# Reading an antibody interface with HPr, variant by variant

The starting design is an antibody Fv that sits across a largely helical face of the phosphocarrier protein HPr from Bacillota. Every structure and effect on binding here is a computed estimate, not a measurement.

Target sequence: MKEVVYMIVNRLGIHARPAAEIAKIASKYDCDVNLLGNNKQANAKSLLMIMALGIKNGQEVTIAVNGPDEDKAIEALDVLISNNFYED

Starting design: VH: QVQLVQSGAEVKKPGASVKVSCKGSGYDEDLLEIHWVRQAPGQRLEWIGEILAILNLKRYNQKFKGRVTLTVDISASTAYMELSSLRSEDTAVYYCARYLAALRALDIWGQGTLVTVSS VL: DVVMTQSPLSLPVTPGEPASISCRSSQSVKYNGGINVLNWYLQKPGQSPQLLIYGASNRFSGVPDRFSGSGSGTDFTLKISRVEAEDVGVYYCMQLLLNPRTFGQGTKVEIK

Predicted starting complex, target first:
């Protein structure tokens, strides 16, 4: 099990495009991937559940990974998120 | 055991294009972000751009003003950098390098590809 | 663009003596108030750059303990406690936080 906390700094927060990117990465790996924020939890393999969190610019999100591929999943998600979803 | 092997040296005329390849081995391409960096003779290293292979997401140094295109062929474990509208000042050694997020650093570098642009 | 400024640009050293290289960034390279995304590379003659230090102060695997990095935010230092012949080459600092990613001018270390 690994958890990482990120401050979301892209202008529109975790809108449809970042949510789809997270879901695509999360779905490639044999592990549970969950996002936590706004006192809610989302299955990170589901774009719709991620969007339902409503994470905005300036809010934190926690990513929790658990399973055989947790190290690979967290590495790939860290590249995406620490680069602000490639949204400048 | 990760290695990046680049294509060979190229000689080009002004106005032409060049496409440099960077083939990886011993890594999972779905996890690898590749950066491209160049070095003109006697000059500092200059970052060109980066590509996250699994999502085909790209970021470019705006200095190149749309002349650079980064791509990945995941099935061939190969990243490509194409630079168009070549000028003499584009003469440089071009490197690919792996980004490792755990280090937030470029830890593995290709051997470099000399591109010479002359009339 | 974030400007990375190294000093000195040329550093002739006697083997066995210490060396110190300064790197200053025009903006902070500290990610989310924590990790400094500041790396040090050595480019030996005729070779690709090789990673020495990541996160301002962490030695990369296989790098001898005579290399050390320090600093935070905008001011960084690479030290070599006792320079050896194989340490000759050009040393670069690099910030990998802000776009575009940028390198210092390089510091050429050579045996005098």
């Amino acid at each position: 099990m690994k958890e990482v906390v990120y401050m979301i700094v892209n202008r529109l927060g975790i809108h449809a495009r970042p949510a789809a990117e997270i879901a695509k990465i999360a779905s490639k790996y044999d592990c549970d991937v969950n996002l936590l924020g706004n006192n809610k939890q989302a299955n990170a393999k589901s774009l719709l559940m991620i969007m339902a969190l409503g994470i905005k610019n300036g809010q934190e999100v926690t990513i929790a990974v658990n399973g055989p591929d947790e190290d690979k999943a967290i590495e790939a998600l860290d590249v995406l998120i620490s680069n602000n979803f490639y949204e400048d | 055991q990760v290695q990046l092997v680049q294509s060979g040296a190229e000689v080009k005329k002004p106005g032409a294009s060049v496409k440099v390849s960077c083939k990886g081995s011993g890594y999972d391409e779905d996890l690898l972000e590749i950066h491209w960096v160049r070095q003109a003779p006697g000059q500092r290293l200059e970052w060109i751009g980066e590509i996250l292979a699994i999502l085909n997401l790209k970021r470019y140094n705006q200095k190149f003003k749309g002349r650079v295109t980064l791509t990945v062929d995941i099935s061939a474990s190969t990243a490509y950098m194409e630079l168009s509208s070549l000028r003499s000042e584009d003469t440089a050694v071009y490197y690919c390098a792996r980004y490792l997020a755990a280090l937030r650093a470029l830890d593995i570098w290709g051997q470099g590809t000399l591109v010479t642009v002359s009339s | 663009d974030v400007v990375m400024t190294q000093s000195p640009l040329s550093l002739p050293v006697t083997p066995g003596e210490p060396a110190s290289i300064s790197c200053r960034s025009s903006q902070s390279v500290k990610y989310n108030g924590g990790i400094n995304v500041l790396n040090w590379y050595l480019q030996k003659p005729g070779q690709s750059p090789q990673l020495l230090i990541y996160g301002a102060s962490n030695r990369f695997s296989g790098v001898p303990d005579r290399f050390s990095g320090s600093g935070s935010g905008t001011d960084f230092t690479l030290k070599i406690s006792r320079v050896e012949a194989e340490d000759v080459g050009v040393y670069y600092c690099m910030q990998l936080l802000l776009n575009p990613r940028t390198f210092g001018q390089g510091t050429k270390v050579e045996i005098k």

Numbering is sequential along each chain. H: and L: mark heavy- and light-chain residues, and target residues have no prefix.

In CDR-H2, H:L52, H:I54, H:L55 and H:L57 cover a hydrophobic patch formed by I25, V79, L80 and Y86, while H:R59 hydrogen-bonds to N83. In CDR-H3, the backbones of H:A101 and H:A102 bond to E75, and H:R104 pairs with D78. CDR-H1 forms salt bridges to K28 and K72, and the light chain reaches S82 and N83.

## A to Y at position H:101

This substitution is predicted to be strongly damaging. The alanine rests against D78 and V79. Tyrosine lies against E75 and D78 instead, and both backbone hydrogen bonds to E75 disappear. The ring is probably too bulky for a loop this close to the helix.

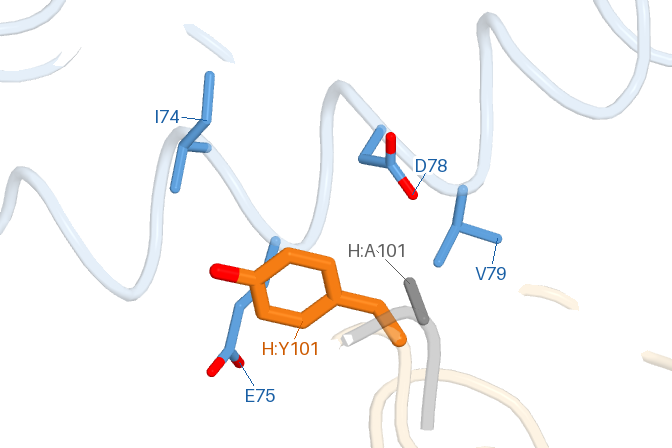
A to Y at H:101 near E75, D78 and V79, with the old side chain gray, the new one orange and target residues blue. Only one of the repeated predictions is pictured each time, with dashes for its possible hydrogen bonds; the text goes by what most predictions agree on, which may be fewer bonds.

## L to Y at position H:57

Tyrosine here is predicted to impair binding severely. It keeps leucine's contact with Y86 and adds hydrogen bonds to R17 and E21, but the pose shifts, H:L55 leaves L80, and H:R104 loses its bond to S82. The new polar contacts apparently cannot pay for the disturbed fit.

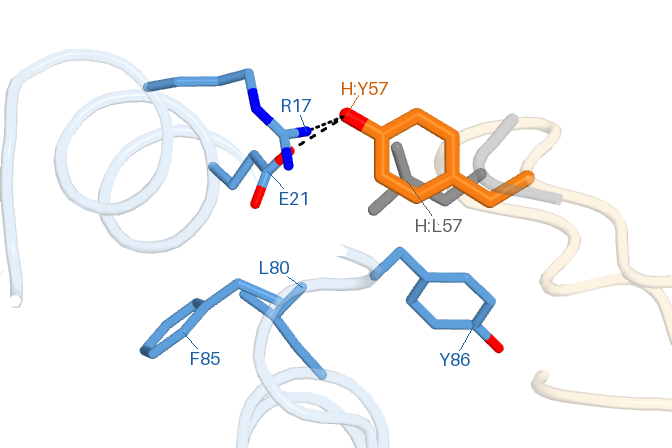
L to Y at H:57, with R17, E21, L80 and Y86.

## L to F at position H:52 and K to I at position L:30

Together these are predicted to improve binding, and the variant becomes the running best. H:F52 extends leucine's contacts with V79 and Y86 to I25 and L80. H:L100 gains contact with E75, while H:I54 loses I25 and H:R104 loses S82. Neither residue at L:30 steadily touches the target. Fuller coverage of the hydrophobic patch may help, but the two effects cannot be separated.

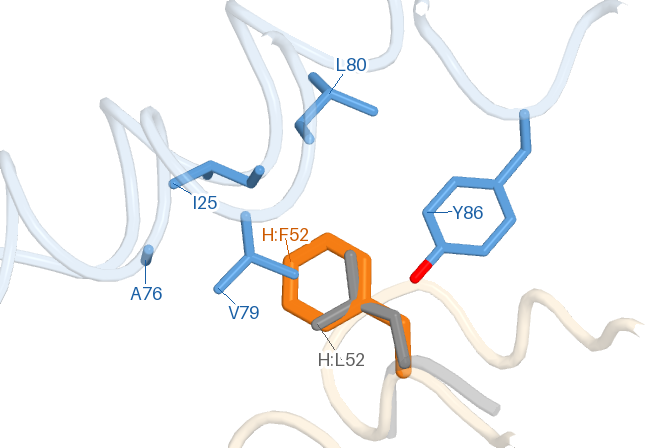
L to F at H:52, among I25, V79, L80 and Y86.

## R to L at position H:59 and A to K at position H:101

The pair is predicted to be highly damaging. No reliable pose emerges, so the new contacts are unknown. Leucine cannot reproduce arginine's hydrogen bonds to N83, and lysine may crowd the space beside D78 and V79. Either could be responsible.

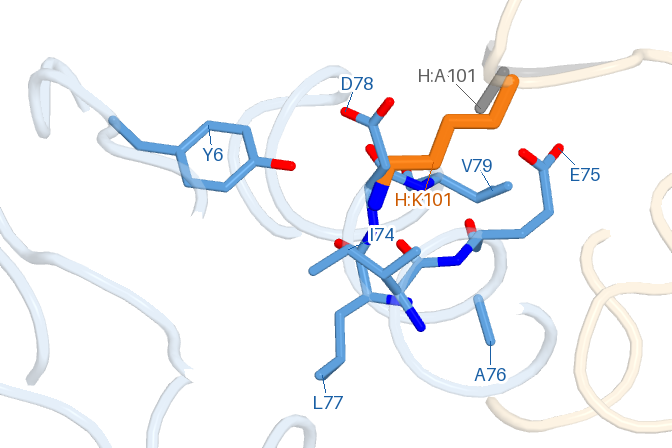
A to K at H:101, overlaid on the earlier pose near E75, D78 and V79.

## L to W at position H:57

This variant is predicted to impair binding greatly. Tryptophan retains Y86, lies against R17 and E21, and hydrogen-bonds to E21. As with tyrosine, however, H:L55 loses L80, which suggests that a large ring here unseats the nearby leucine.

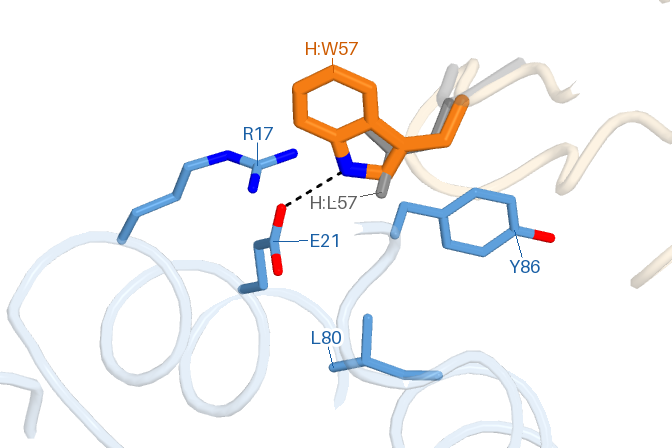
L to W at H:57, with R17, E21, L80 and Y86.

## L to N at position H:100

Asparagine is predicted to be tolerated, leaving the running best unchanged. Leucine's contact with E75 goes, as do the contacts of H:A101 with E75, D78 and V79. A new salt bridge from H:R59 to D88 and a bond from L:N32 to the V5 backbone may compensate.

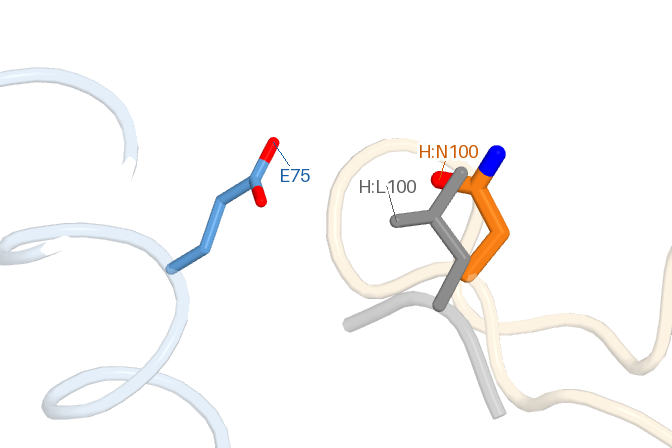
L to N at H:100, beside E75.

## L to R at position H:100

The substitution is predicted to be neutral and is not kept. Despite its complementary charge, arginine only grazes E75, where leucine rests against it. H:R59 again gains D88. Position H:100 seems undemanding.

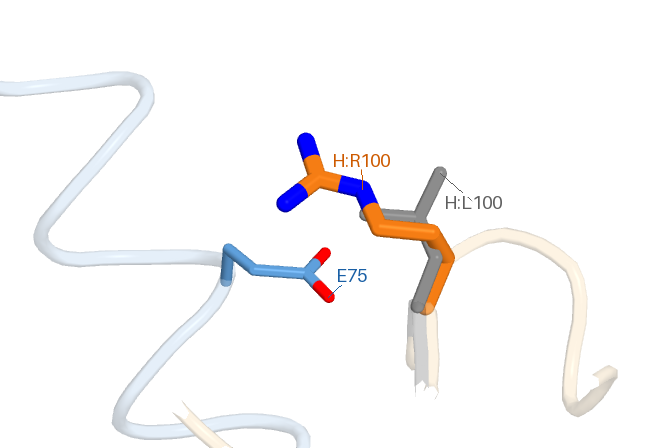
L to R at H:100, beside E75.

## D to P at position H:30

Proline is predicted to be tolerated but is not carried forward. It gives up aspartate's salt bridge to K28 and makes no lasting contact. Meanwhile H:D28 regains its starting salt bridge with K72 and H:E29 bonds to Y29, so neighbours may make up the loss.

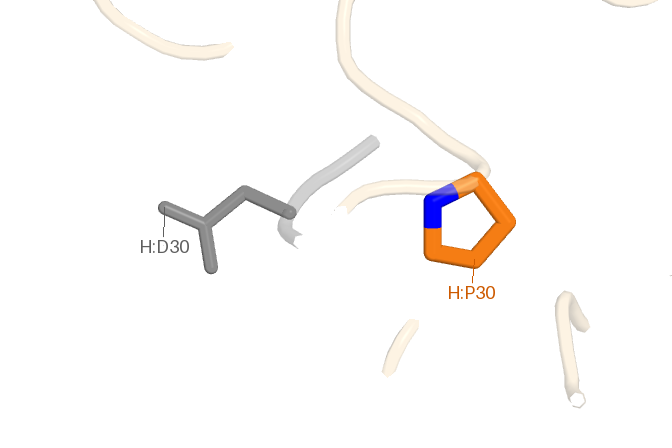
D to P at H:30, with the old binder overlaid on the new pose and no target residue close enough to draw.

## L to M at position H:32

This change is predicted to leave binding about the same, so leucine stays. Both side chains lie against E75 and A76, as suits two similar hydrophobic residues. H:F52 gains A76 and H:Y99 bonds to S82, while H:L100 and H:A102 lose their contacts with E75.

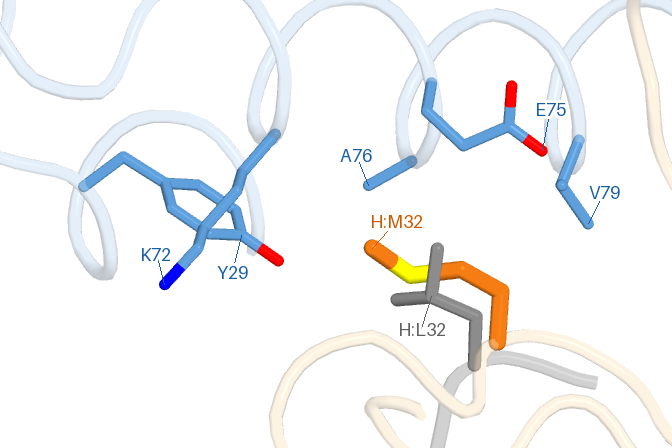
L to M at H:32, near Y29, E75 and A76.

## F to E at position H:52 and L to D at position H:55

These substitutions are predicted to be severely damaging. Between them, the original residues cover I25, V79, L80 and Y86, with H:L55 also touching E21 and K24. The variant cannot be placed with confidence. Burying carboxylates against nonpolar groups is a likely cost, though the share of each is unknown.

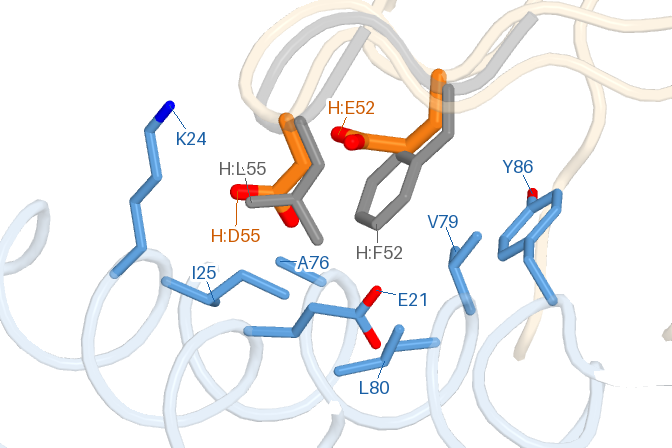
F to E at H:52 and L to D at H:55, overlaid on the earlier pose near E21, I25, V79, L80 and Y86.

## D to N at position H:28

Removing this charge is predicted to be tolerated, and the running best stands. In this background neither aspartate nor asparagine holds a steady contact, which probably explains the indifference. Elsewhere, H:L100 slips off E75.

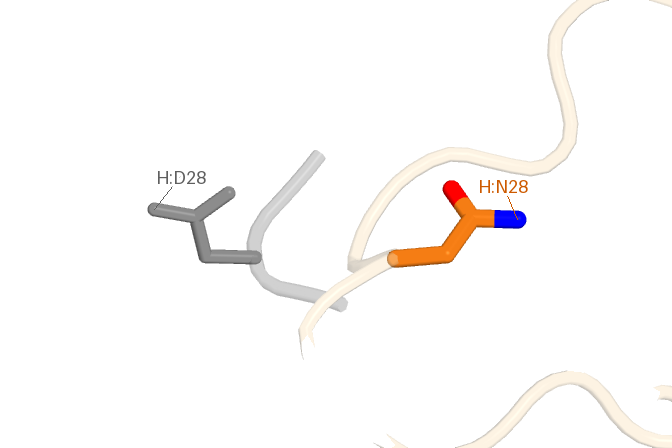
D to N at H:28, with the old binder overlaid on the new pose and no target residue within drawing range.

## R to K at position H:59 and Y to N at position H:99

The combination is predicted to be neutral and is not adopted. Lysine preserves the charge, one hydrogen bond to N83 and contact with Y86, but not the bond to the N83 backbone. H:N99 loses tyrosine's contact with V79, and H:L100 and H:A101 also shed packing. New contacts from H:L32 to V79 and L:N32 to V5 may offset this.

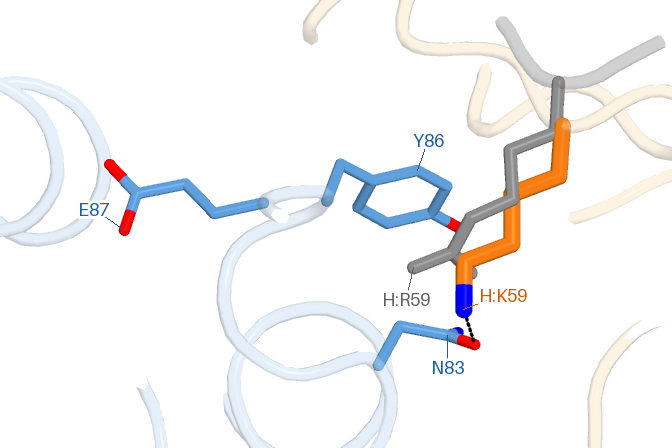
R to K at H:59, with N83, Y86 and E87.

## E to Y at position H:50 and L to M at position H:57

This pair is predicted to impair binding sharply. Tyrosine presses on Y86, which glutamate only brushes, and methionine keeps leucine's Y86 contact. Despite gains at K72, V79 and I25, H:R59 loses both bonds to N83 and H:L55 loses L80. Crowding around Y86 is plausible, with either substitution contributing.

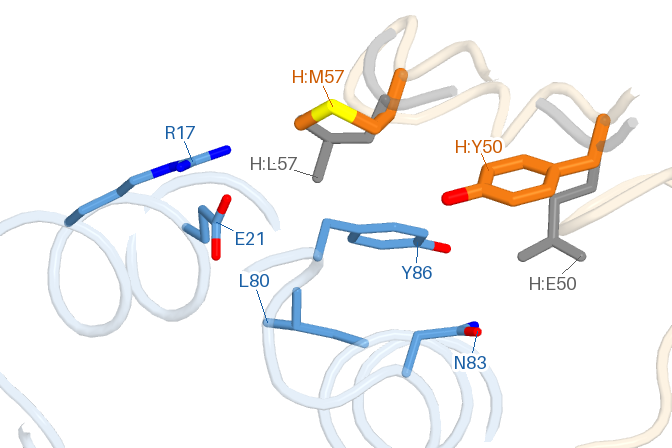
E to Y at H:50 and L to M at H:57, near L80, N83 and Y86.

## E to A at position H:33

Alanine is predicted to be advantageous and joins the running best. Glutamate lies against V79 and hydrogen-bonds to Y86, whereas alanine only just reaches V79. H:E50 now settles against Y86, and L:N32 bonds to the V5 backbone. Removing a charge beside hydrophobic V79 may be worth more than the lost hydrogen bond.

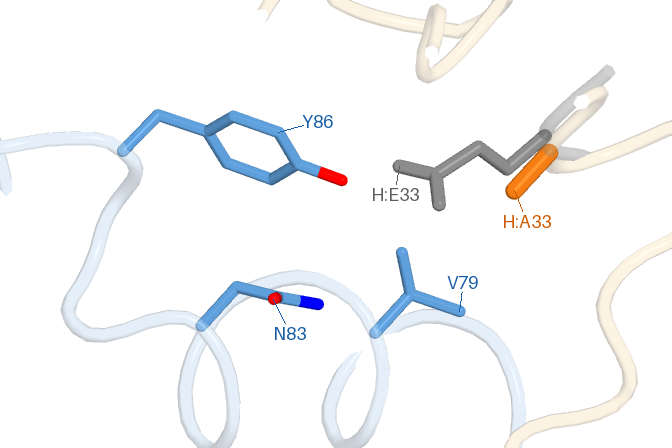
E to A at H:33, with V79, N83 and Y86.

## F to L at position H:52 and N to Q at position L:32

The variant is predicted to improve binding, and both substitutions are kept. The restored leucine gives up I25 but holds V79, L80 and Y86. Where L:N32 bonds to the backbones of V5 and M7, the longer glutamine bonds to M7 and also rests against it. H:R104 recovers S82, and H:A101 leaves V79. Since both swaps at H:52 come with a light-chain change, neither shows whether leucine or phenylalanine is preferable.

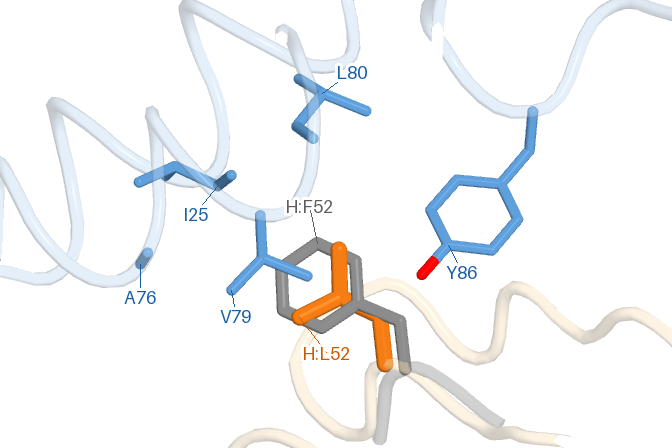
F to L at H:52, among I25, V79, L80 and Y86.

## E to F at position H:50 and R to D at position H:59

Together these are predicted to be very damaging. Both new residues touch Y86, but H:50 loses its hydrogen bond to it, and H:59 loses its bonds to N83 and its salt bridge with D88. H:L52 also leaves Y86, although H:D28 gains K72. The lost polar contacts, and perhaps repulsion between H:D59 and D88, could explain the result.

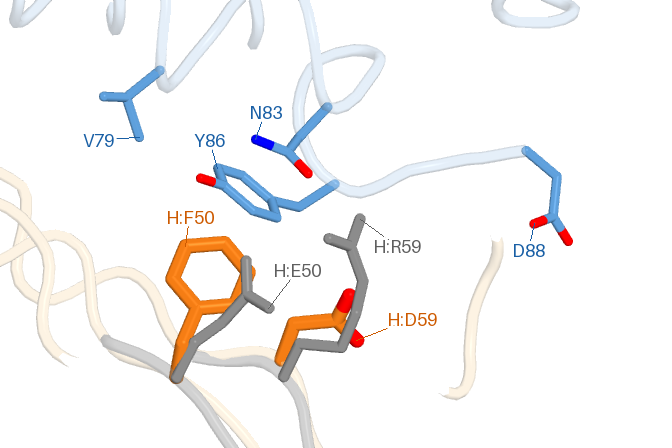
E to F at H:50 and R to D at H:59, near N83, Y86 and D88.

## The overall best and what HPr asks of a binder

The best design carries E to A at H:33, K to I at L:30 and N to Q at L:32. Its interface is confidently modelled, and it is predicted to bind far better than the start.

Final design: VH: QVQLVQSGAEVKKPGASVKVSCKGSGYDEDLLAIHWVRQAPGQRLEWIGEILAILNLKRYNQKFKGRVTLTVDISASTAYMELSSLRSEDTAVYYCARYLAALRALDIWGQGTLVTVSS VL: DVVMTQSPLSLPVTPGEPASISCRSSQSVIYQGGINVLNWYLQKPGQSPQLLIYGASNRFSGVPDRFSGSGSGTDFTLKISRVEAEDVGVYYCMQLLLNPRTFGQGTKVEIK

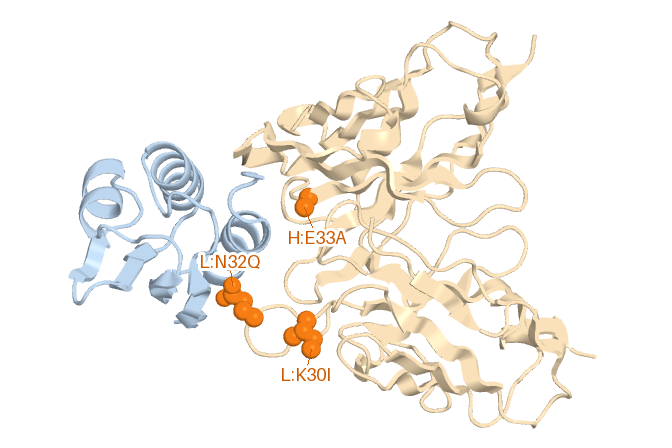
The final complex, with the target pale blue, the binder pale orange and side chains that differ from the start as orange spheres.

The predictions favor a hydrophobic centre over I25, V79, L80 and Y86, with leucine or phenylalanine at H:52, leucines at H:55 and H:57, and alanine rather than glutamate at H:33. Around it, they favor arginine or lysine at H:59 to reach N83, and a small residue at H:101, where the backbone approaches E75. The best design also bonds H:E50 to Y86, H:R104 to D78 and L:Q32 to M7, though none of these is tested alone. Positions H:28, H:30, H:32 and H:100 accept the substitutions tried.

The predictions argue against large rings at H:57 and H:101, even when they add contacts. Less directly, because the evidence comes from paired changes, they disfavor acids at H:52 and H:55, aromatics at H:50, and loss of the positive charge at H:59.